# Nanobody mutations against protein N-terminal glutamine amidohydrolase

The target is protein N-terminal glutamine amidohydrolase from a Planctomycetota bacterium.

Target sequence: MTARHGFDYQPFYCEENVWRWCQHPRVRGEEILVAVIANALGMVRCRQQRASGAQPFVDWDYHVVGFARWAGGWSAWDFDSAFGLPASALEYLSGTFSADDAPELRPTFRVMSGALYVRALKSDRSHMRHRDGRWLQEPPEWAAPDAGSHTLEDLIDMERSDPGEVVDLRRLRERLADPPA

Starting nanobody, numbered sequentially rather than by an antibody scheme: QVQLVESGGGSVQAGGSLRLSCAASGSIDSINIMAWFRQAPGKGREGVAVIGFRTSYIDAVKGRFTISQDNAKNTLYLQMNSLKPEDTAMYYCAAAVEYSGGLSGMSPSNSDYWGQGTQVTVSS

This is the structural model for those sequences.
């Protein structure tokens, strides 16, 4: 089992990293949102990603990040970001996504509460298997989220209206710009 | 080492069809993801269709193009129907042995292997 800043972490299993983050004792009592990030092509251009190496970006087929509301506003919890863990949500969004990208590389977000995400994510990890059954990437040592079914593809399909709310970058920025009361 | 060779390009009238092929050879057992990209003159190279864990298309070609793969022949296909002048471009096959950060990373900066391209020209 690997860890990052005291949270369980497995490279390439962003949906499960966030699924466990939602349930962590330091987090589960907070106001949190989860964003599943995708687009029609399955190539969302993200900057400031640790996995990019020398390149300025990574094109993810999907990505999953958390947002937590602190006294000073929203923070972003992208376990693969170079911004840090956590980062200011608005700085994270501005540094990660660009309006100058080609439309097909821009993100769409499925946003939901942490509680809803924990209930909605079900994965048997079948998306991480070669056709010959070998793993594309080493799986986490923790148990898969409800391996009796698999809902990840439904969460990344932005033509579906549920669960949560499907928004573009501008709307997400507006939602995360609201200060605490 | 992996080599990718495209074929099937050509000239066609608007509304016509073409089928592109990409033959893969070499150390192909490690390939996880294949895709078609295209580049019109004076434009950047854009992704068109990806086949890996799931099949994905850009909106501009949904319903008209179909990506498929024949593992027995190690060949990737792009069936292109209802072609439009806007589809005119050099089409490239791409493959990734390892993805950077996710299941896809098939961009010019992330792709491991590229073909030399095949020209598709659609006249009005």
């Amino acid at each position: 089992m690997t860890a990052r800043h005291g949270f369980d972490y497995q490279p390439f299993y962003c949906e499960e990293n966030v699924w466990r983050w939602c349930q962590h004792p330091r987090v589960r009592g907070e106001e949190i949102l989860v964003a599943v990030i995708a687009n029609a092509l399955g190539m969302v251009r993200c900057r400031q990603q640790r996995a990019s190496g020398a390149q300025p970006f990574v094109d993810w087929d999907y990505h999953v990040v958390g947002f937590a509301r602190w006294a000073g506003g929203w923070s972003a919890w992208d376990f693969d970001s170079a911004f840090g863990l956590p980062a200011s949500a608005l700085e994270y969004l501005s540094g990660t996504f660009s309006a100058d990208d080609a439309p097909e590389l821009r993100p769409t977000f499925r946003v939901m509460s942490g509680a809803l995400y924990v209930r909605a994510l079900k994965s048997d990890r079948s998306h991480m298997r070669h056709r010959d059954g070998r793993w594309l990437q080493e799986p986490p040592e923790w148990a898969a989220p409800d391996a009796g079914s698999h809902t990840l593809e439904d969460l990344i399909d932005m033509e579906r209206s549920d669960p949560g709310e499907v928004v573009d970058l501008r709307r997400l920025r507006e939602r995360l710009a609201d200060p605490p009361a | 080492q992996v080599q990718l060779v495209e074929s099937g390009g050509g000239s066609v009238q608007a509304g016509g069809s073409l089928r592109l092929s990409c033959a893969a050879s070499g150390s192909i057992d490690s390939i996880n993801i294949m895709a078609w990209f295209r580049q019109a003159p004076g434009k950047g190279r854009e992704g068109v269709a990806v086949i890996g864990f799931r099949t994905s298309y850009i909106d501009a070609v949904k319903g008209r193009f179909t990506i498929s793969q024949d593992n027995a022949k190690n060949t990737l296909y792009l069936q292109m129907n209802s072609l439009k002048p806007e589809d005119t471009a050099m089409y490239y096959c791409a493959a990734a042995v390892e993805y950077s950060g996710g299941l896809s990373g098939m961009s010019p900066s992330n792709s491991d292997y590229w073909g030399q391209g095949t020209q598709v020209t659609v006249s009005s």

All structures and effects here are computed predictions, with no lab measurement behind them.

## Step 1: Y57G, S100I and G105K

For Y57G in CDR2, with S100I and G105K in CDR3, predicted binding goes down. Neither this variant nor the starting nanobody docks convincingly, so contacts cannot explain the drop or single out a mutation.

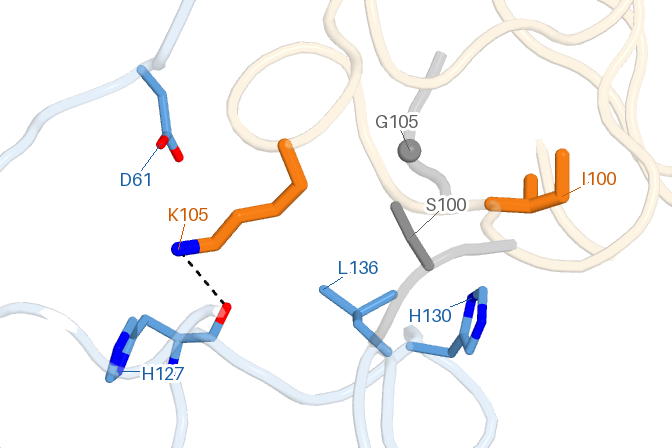
S100I and G105K near target Asp61, His127, His130 and Leu136, with the old binder laid onto the new pose (old side chains gray, new ones orange, target residues blue). In every panel, a dashed line is a polar contact in that particular model; the text counts only contacts that most of the models share.

## Step 2: F53I

The binder is modified by F53I in CDR2, and its predicted affinity falls. A smaller, branched side chain replaces the aromatic ring, but there is no reliable pose to show why that matters.

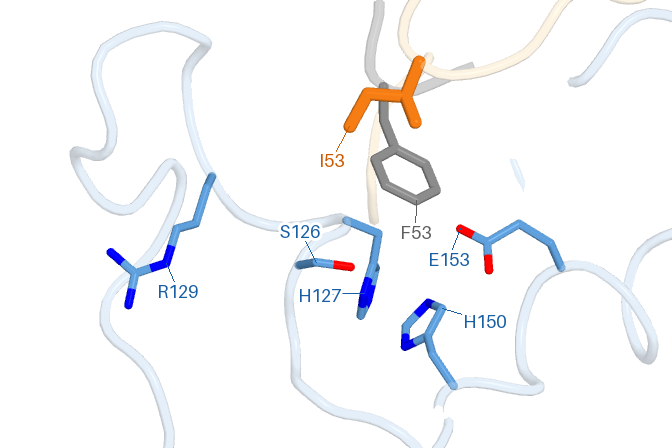
F53I with target His127, Arg129, His150 and Glu153.

## Step 3: Y99D

Modeled next is Y99D in CDR3, which appears to impair binding. The mutation trades a large ring for a short acid, and the binder's placement stays uncertain.

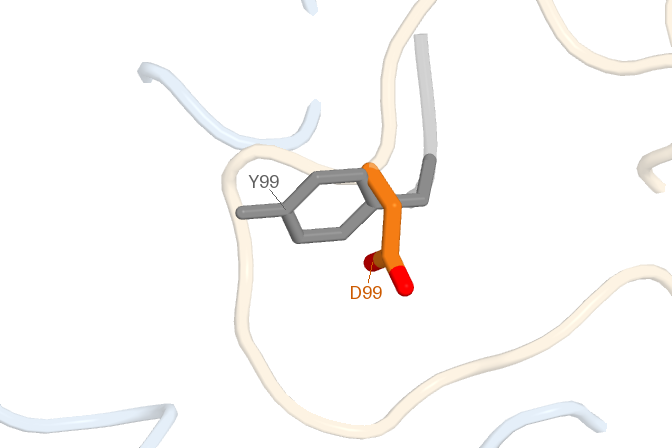
Y99D, with the old binder laid onto the new pose and no target residue close enough to draw.

## Step 4: R54K

With R54K in CDR2, the binder is predicted to bind less tightly. Lysine keeps the charge but offers fewer hydrogen-bond donors than arginine. Without a trustworthy pose, that is only a possible explanation.

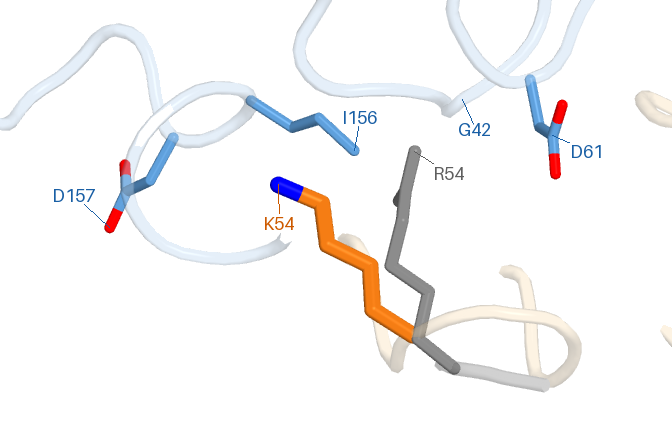
R54K with target Gly42, Asp61, Ile156 and Asp157.

## Step 5: S100E

The call for S100E is that predicted binding is down. CDR3 gains a negative charge, but there are no dependable contacts to interpret.

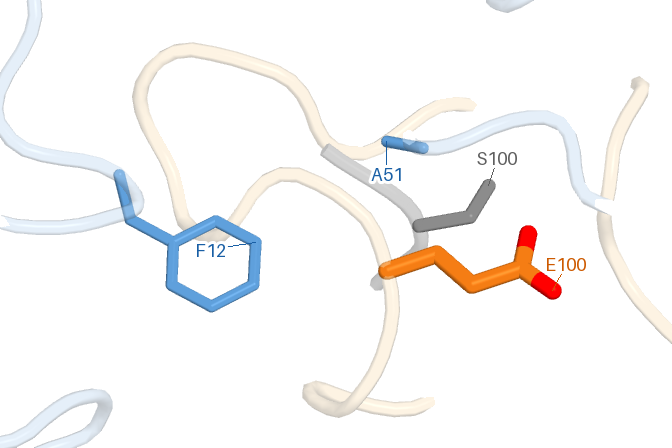
S100E with target Phe12 and Ala51.

## Step 6: Y99L

For Y99L, predicted binding barely moves. The pose is still unresolved, though comparison with Y99D suggests that this position tolerates a hydrophobic replacement better than an acidic one.

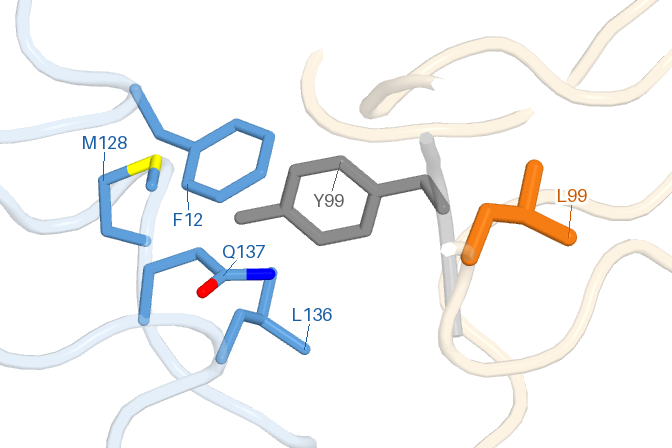
Y99L with target Phe12, Met128, Leu136 and Gln137.

## Step 7: Y57K

Y57K alters CDR2, and the computed affinity falls. No credible pose emerges to explain it, and the starting sequence remains the best design so far.

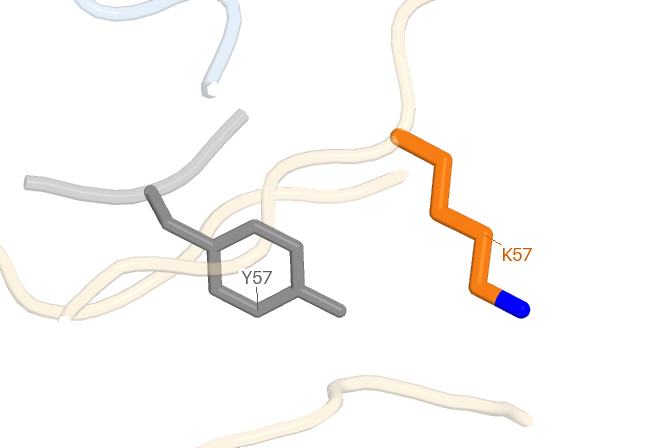
Y57K, with the old binder laid onto the new pose and no target residue near enough to show.

## Step 8: G102R

In the model, G102R in CDR3 enhances binding. Where the glycine version has no settled pose, Arg102 forms a salt bridge with target Asp61 and hydrogen-bonds to the backbone of target Phe12 and Tyr62. It also packs against Phe12, Trp60, Tyr62 and Met128, while its own backbone hydrogen-bonds to that of Asp61.

Arginine plausibly suits this site because its long stem and flat tip can lie against aromatic rings while its charge pairs with the acid. G102R is carried forward.

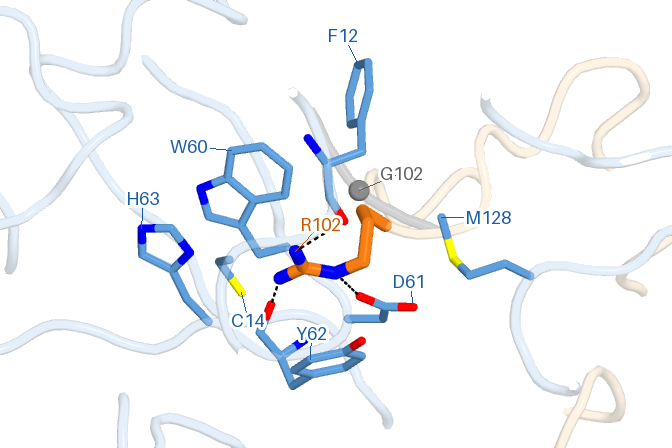
G102R with target Phe12, Trp60, Asp61, Tyr62 and Met128.

## Step 9: R54Y, R102Y and S109K

With R54Y, R102Y and S109K, the binder is expected to bind far less tightly, and it loses its defined pose. Beforehand, binder Arg54 only grazes the target, Arg102 holds the network around Asp61, and Ser109 hydrogen-bonds to target Arg45 and rests against Phe57.

Tyrosine cannot reproduce the Arg102 salt bridge, and Lys109 could put a positive charge beside Arg45. Either may hurt, but the three mutations cannot be separated.

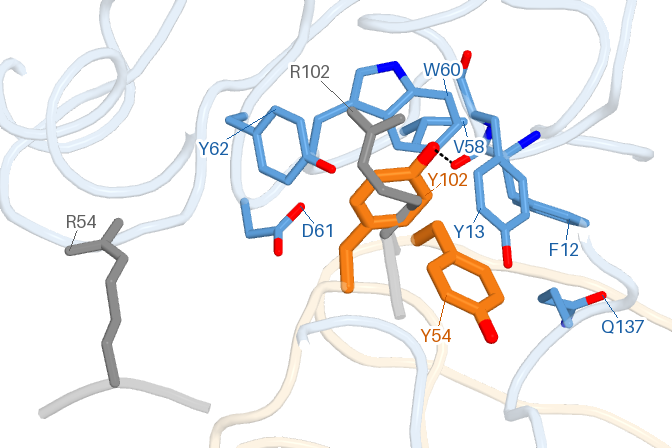
R102Y and R54Y with target Phe12, Trp60, Asp61 and Tyr62.

## Step 10: R54T, Y99K and L103F

Here is the call for R54T, Y99K and L103F: predicted binding is sharply down. In the best design so far, binder Tyr99 hydrogen-bonds to target Asp61, Leu103 packs against target Phe12, Val58 and Trp60, and Arg54 makes only glancing contact. The variant has no reliable pose. Losing the tyrosine's bond or crowding position 103 with a ring could contribute, but neither is tested alone.

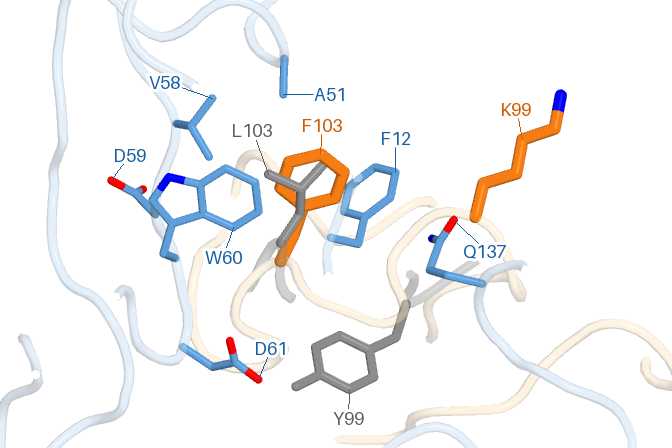
L103F and Y99K with target Phe12, Val58, Trp60 and Asp61.

## Step 11: I28P, S30P and G101I

For I28P and S30P in CDR1, plus G101I in CDR3, the predicted direction is downward. Binder Ile28 and Ser30 have no lasting target contacts to lose, and Gly101 only brushes target Asp61, Met128 and Leu136, yet the pose becomes uncertain. Two prolines and the loss of a glycine all restrict the backbone, so altered loop shape is one possible cause.

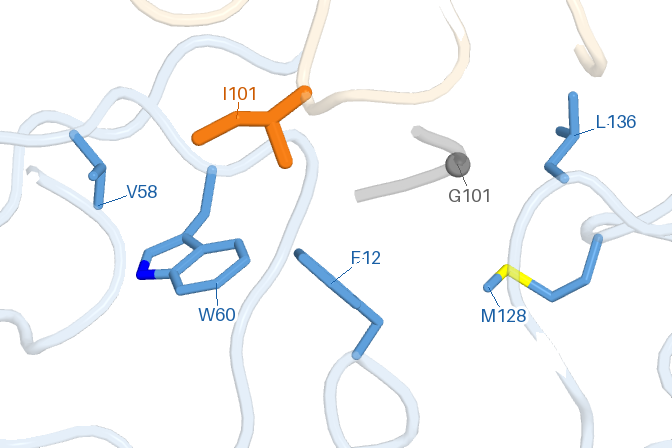
G101I with target Phe12, Trp60, Met128 and Leu136, the variant laid onto the earlier design's pose.

## Step 12: L103R

L103R changes CDR3, and predicted affinity rises. Leucine packs against target Phe12, Val58 and Trp60, whereas arginine keeps only the Trp60 contact, so the contacts do not readily explain the gain. Arginine can interact favorably with a tryptophan ring, and target Asp59 and Asp61 may make a positive charge welcome, but no new salt bridge appears. L103R joins G102R in the best design so far.

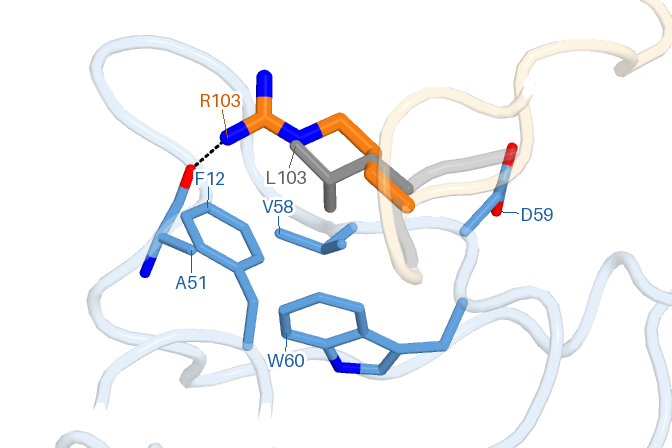
L103R with target Phe12, Val58, Asp59 and Trp60.

## Step 13: S56V, G101F and R102N

Modeled together, S56V, G101F and R102N appear to impair binding severely, and no dependable pose remains. Before the change, binder Ser56 in CDR2 hydrogen-bonds to the backbone of target Ala40 and packs against Leu41. Gly101 skims target Met128, Leu136 and Gln137, and Arg102 pairs with Asp61.

Valine has no hydroxyl, phenylalanine adds bulk where there was none, and asparagine lacks arginine's reach and charge. Any of these could contribute.

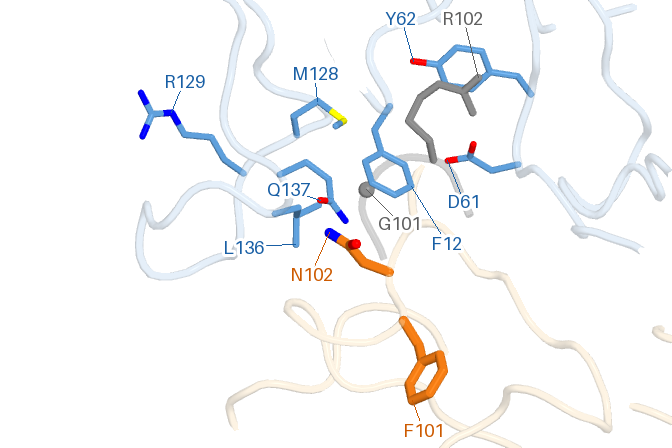
R102N and G101F with target Phe12, Asp61, Tyr62 and Met128, the variant laid onto the earlier design's pose.

## Step 14: D29S, G52R and S56I

With D29S in CDR1 and G52R and S56I in CDR2, the binder is predicted to bind much less tightly, and its placement becomes unreliable. Binder Asp29 starts out just grazing target Arg131, and Gly52 has no steady contact. Ser56 is the only one with a hydrogen bond to lose, to the Ala40 backbone. That makes S56I a suspect, although the incoming arginine might also need room that this pose lacks.

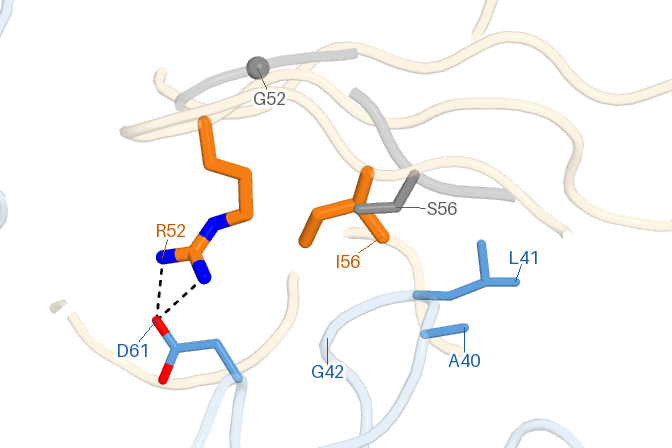
S56I and G52R with target Ala40, Leu41, Gly42 and Asp61.

## Step 15: S107T

The call for S107T in CDR3 is that computed binding is down. Serine hydrogen-bonds to target Asp59 and packs against it, while threonine makes only faint contact with Met43, Asp59 and Leu105. The hydroxyl is still there, so the extra methyl group probably disturbs its placement.

Elsewhere, binder Asn71 gains a hydrogen bond to target Arg131. Binder Gly47 loses its backbone bond to target Glu104, and binder Glu46 moves away from that same acid, easing a like-charge approach. The serine stays.

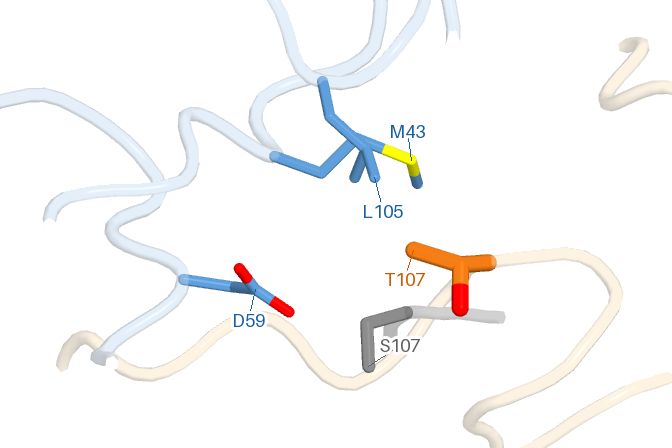
S107T with target Met43, Asp59 and Leu105.

## Step 16: N32Y, G52R and R102G

For N32Y in CDR1, G52R and R102G, predicted binding goes up. The pose shifts, and Arg102 gives up its whole network, leaving a glycine that just brushes target Ala51 and Ser52. Binder Arg52, replacing a glycine with no steady contact, now forms the salt bridge with target Asp61 and hydrogen-bonds to the backbone of His127. Tyr32 packs against target Leu136, where the asparagine only skimmed His130 and Arg131.

Binder Ser107 swaps its bond to target Asp59 for one to the Gly42 backbone, Pro108 settles against target Met43, and Ser30 gains a backbone bond to His130. The Gly47 bond to target Glu104 goes, as does a like-charge approach between the binder's own Asp59 and target Glu159.

It looks as though Asp61 can take its arginine from either CDR. G52R is also part of the step 14 loss, where Arg102 remains and Ser56 is replaced, so its value may depend on context. No single mutation can take the credit, and all three are carried forward.

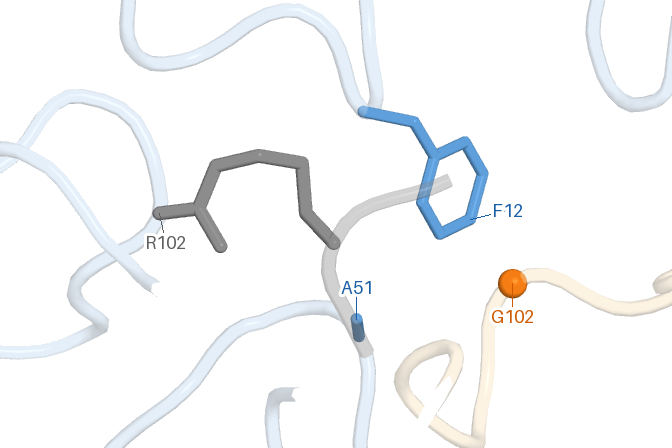
R102G with target Phe12 and Ala51, the old binder laid onto the new pose.

## Step 17: M106R

M106R modifies CDR3, and the modeled affinity rises. Methionine packs against target Met128 and Leu136. Arginine gives up Leu136 but keeps Met128, and it both packs against Asp61 and forms a salt bridge with it. The likely advantage is that it retains a long hydrocarbon stem while adding a complementary charge.

Binder Phe53 also gains packing against target Ile156, while Arg52 loses its bond to the His127 backbone. M106R is kept.

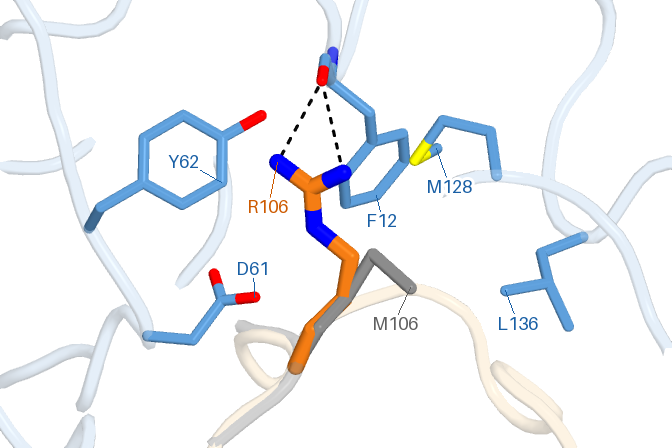
M106R with target Asp61, Met128 and Leu136.

## Step 18: D29S

With D29S alone, the binder is predicted to bind about as tightly as before. Aspartate and serine both merely graze target Arg131, so the charge seems to contribute little. Binder Tyr99 gains packing against target Phe12, and Ser109 loses it against Met43. The mutation is not kept. Its neutrality hints that it is not the cause of the step 14 loss, though the pose has since shifted.

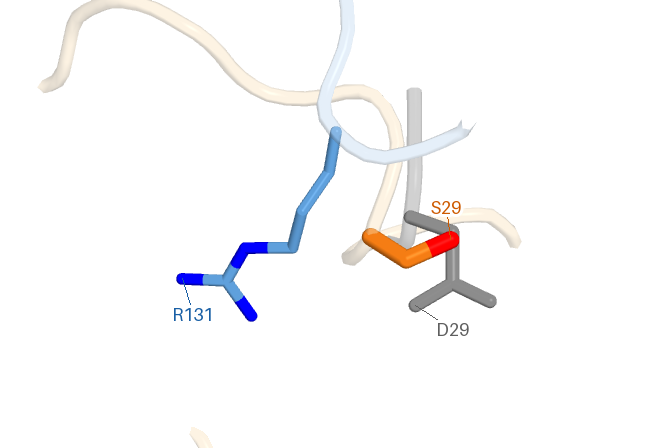
D29S with target Arg131.

## The resulting design

The overall best is the step 17 design, which carries N32Y, G52R, L103R and M106R, with position 102 back to glycine. It is predicted to bind far better than the start, with a confidently modeled interface.

Final sequence: QVQLVESGGGSVQAGGSLRLSCAASGSIDSIYIMAWFRQAPGKGREGVAVIRFRTSYIDAVKGRFTISQDNAKNTLYLQMNSLKPEDTAMYYCAAAVEYSGGRSGRSPSNSDYWGQGTQVTVSS

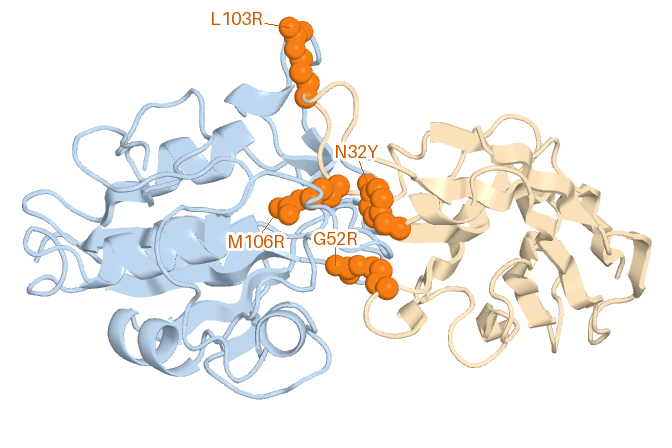
The whole final complex, with the target pale blue, the binder pale orange and side chains that differ from the start as orange spheres.

## What this target wants from a binder

Above all, the predictions favor an arginine paired with target Asp61. Binder position 102 supplies it first, then 52, and finally 106, with Arg52 ending up hydrogen-bonded to the Asp61 backbone. Other target acids also take positive partners: Asp157 pairs with binder Arg54, and Glu159 with framework Lys62. Arg103 and Tyr32 arrive in favorable steps but have no clear contact in the final model, so their roles are less certain.

Hydrophobic side chains cover target Leu41 (binder Val50 and Ile58), Met43 (Phe37 and Pro108) and Ile156 (Phe53), while binder Glu98 rests against target His130. Small serines supply hydrogen bonds: Ser56 to the Ala40 backbone, Ser107 to the Gly42 backbone and Ser109 to target Asp59.

The predictions argue against removing Asp61's arginine partner without supplying another, and against threonine at 107. F53I, R54K, Y57K, Y99D and S100E each fare worse alone, though only before a pose is established. Branched hydrophobic residues at 56 and bulky ones at 101 are also suspect, on the weaker evidence of combined mutations. Binder Glu46 still sits close to target Glu104, so more negative charge there is probably best avoided.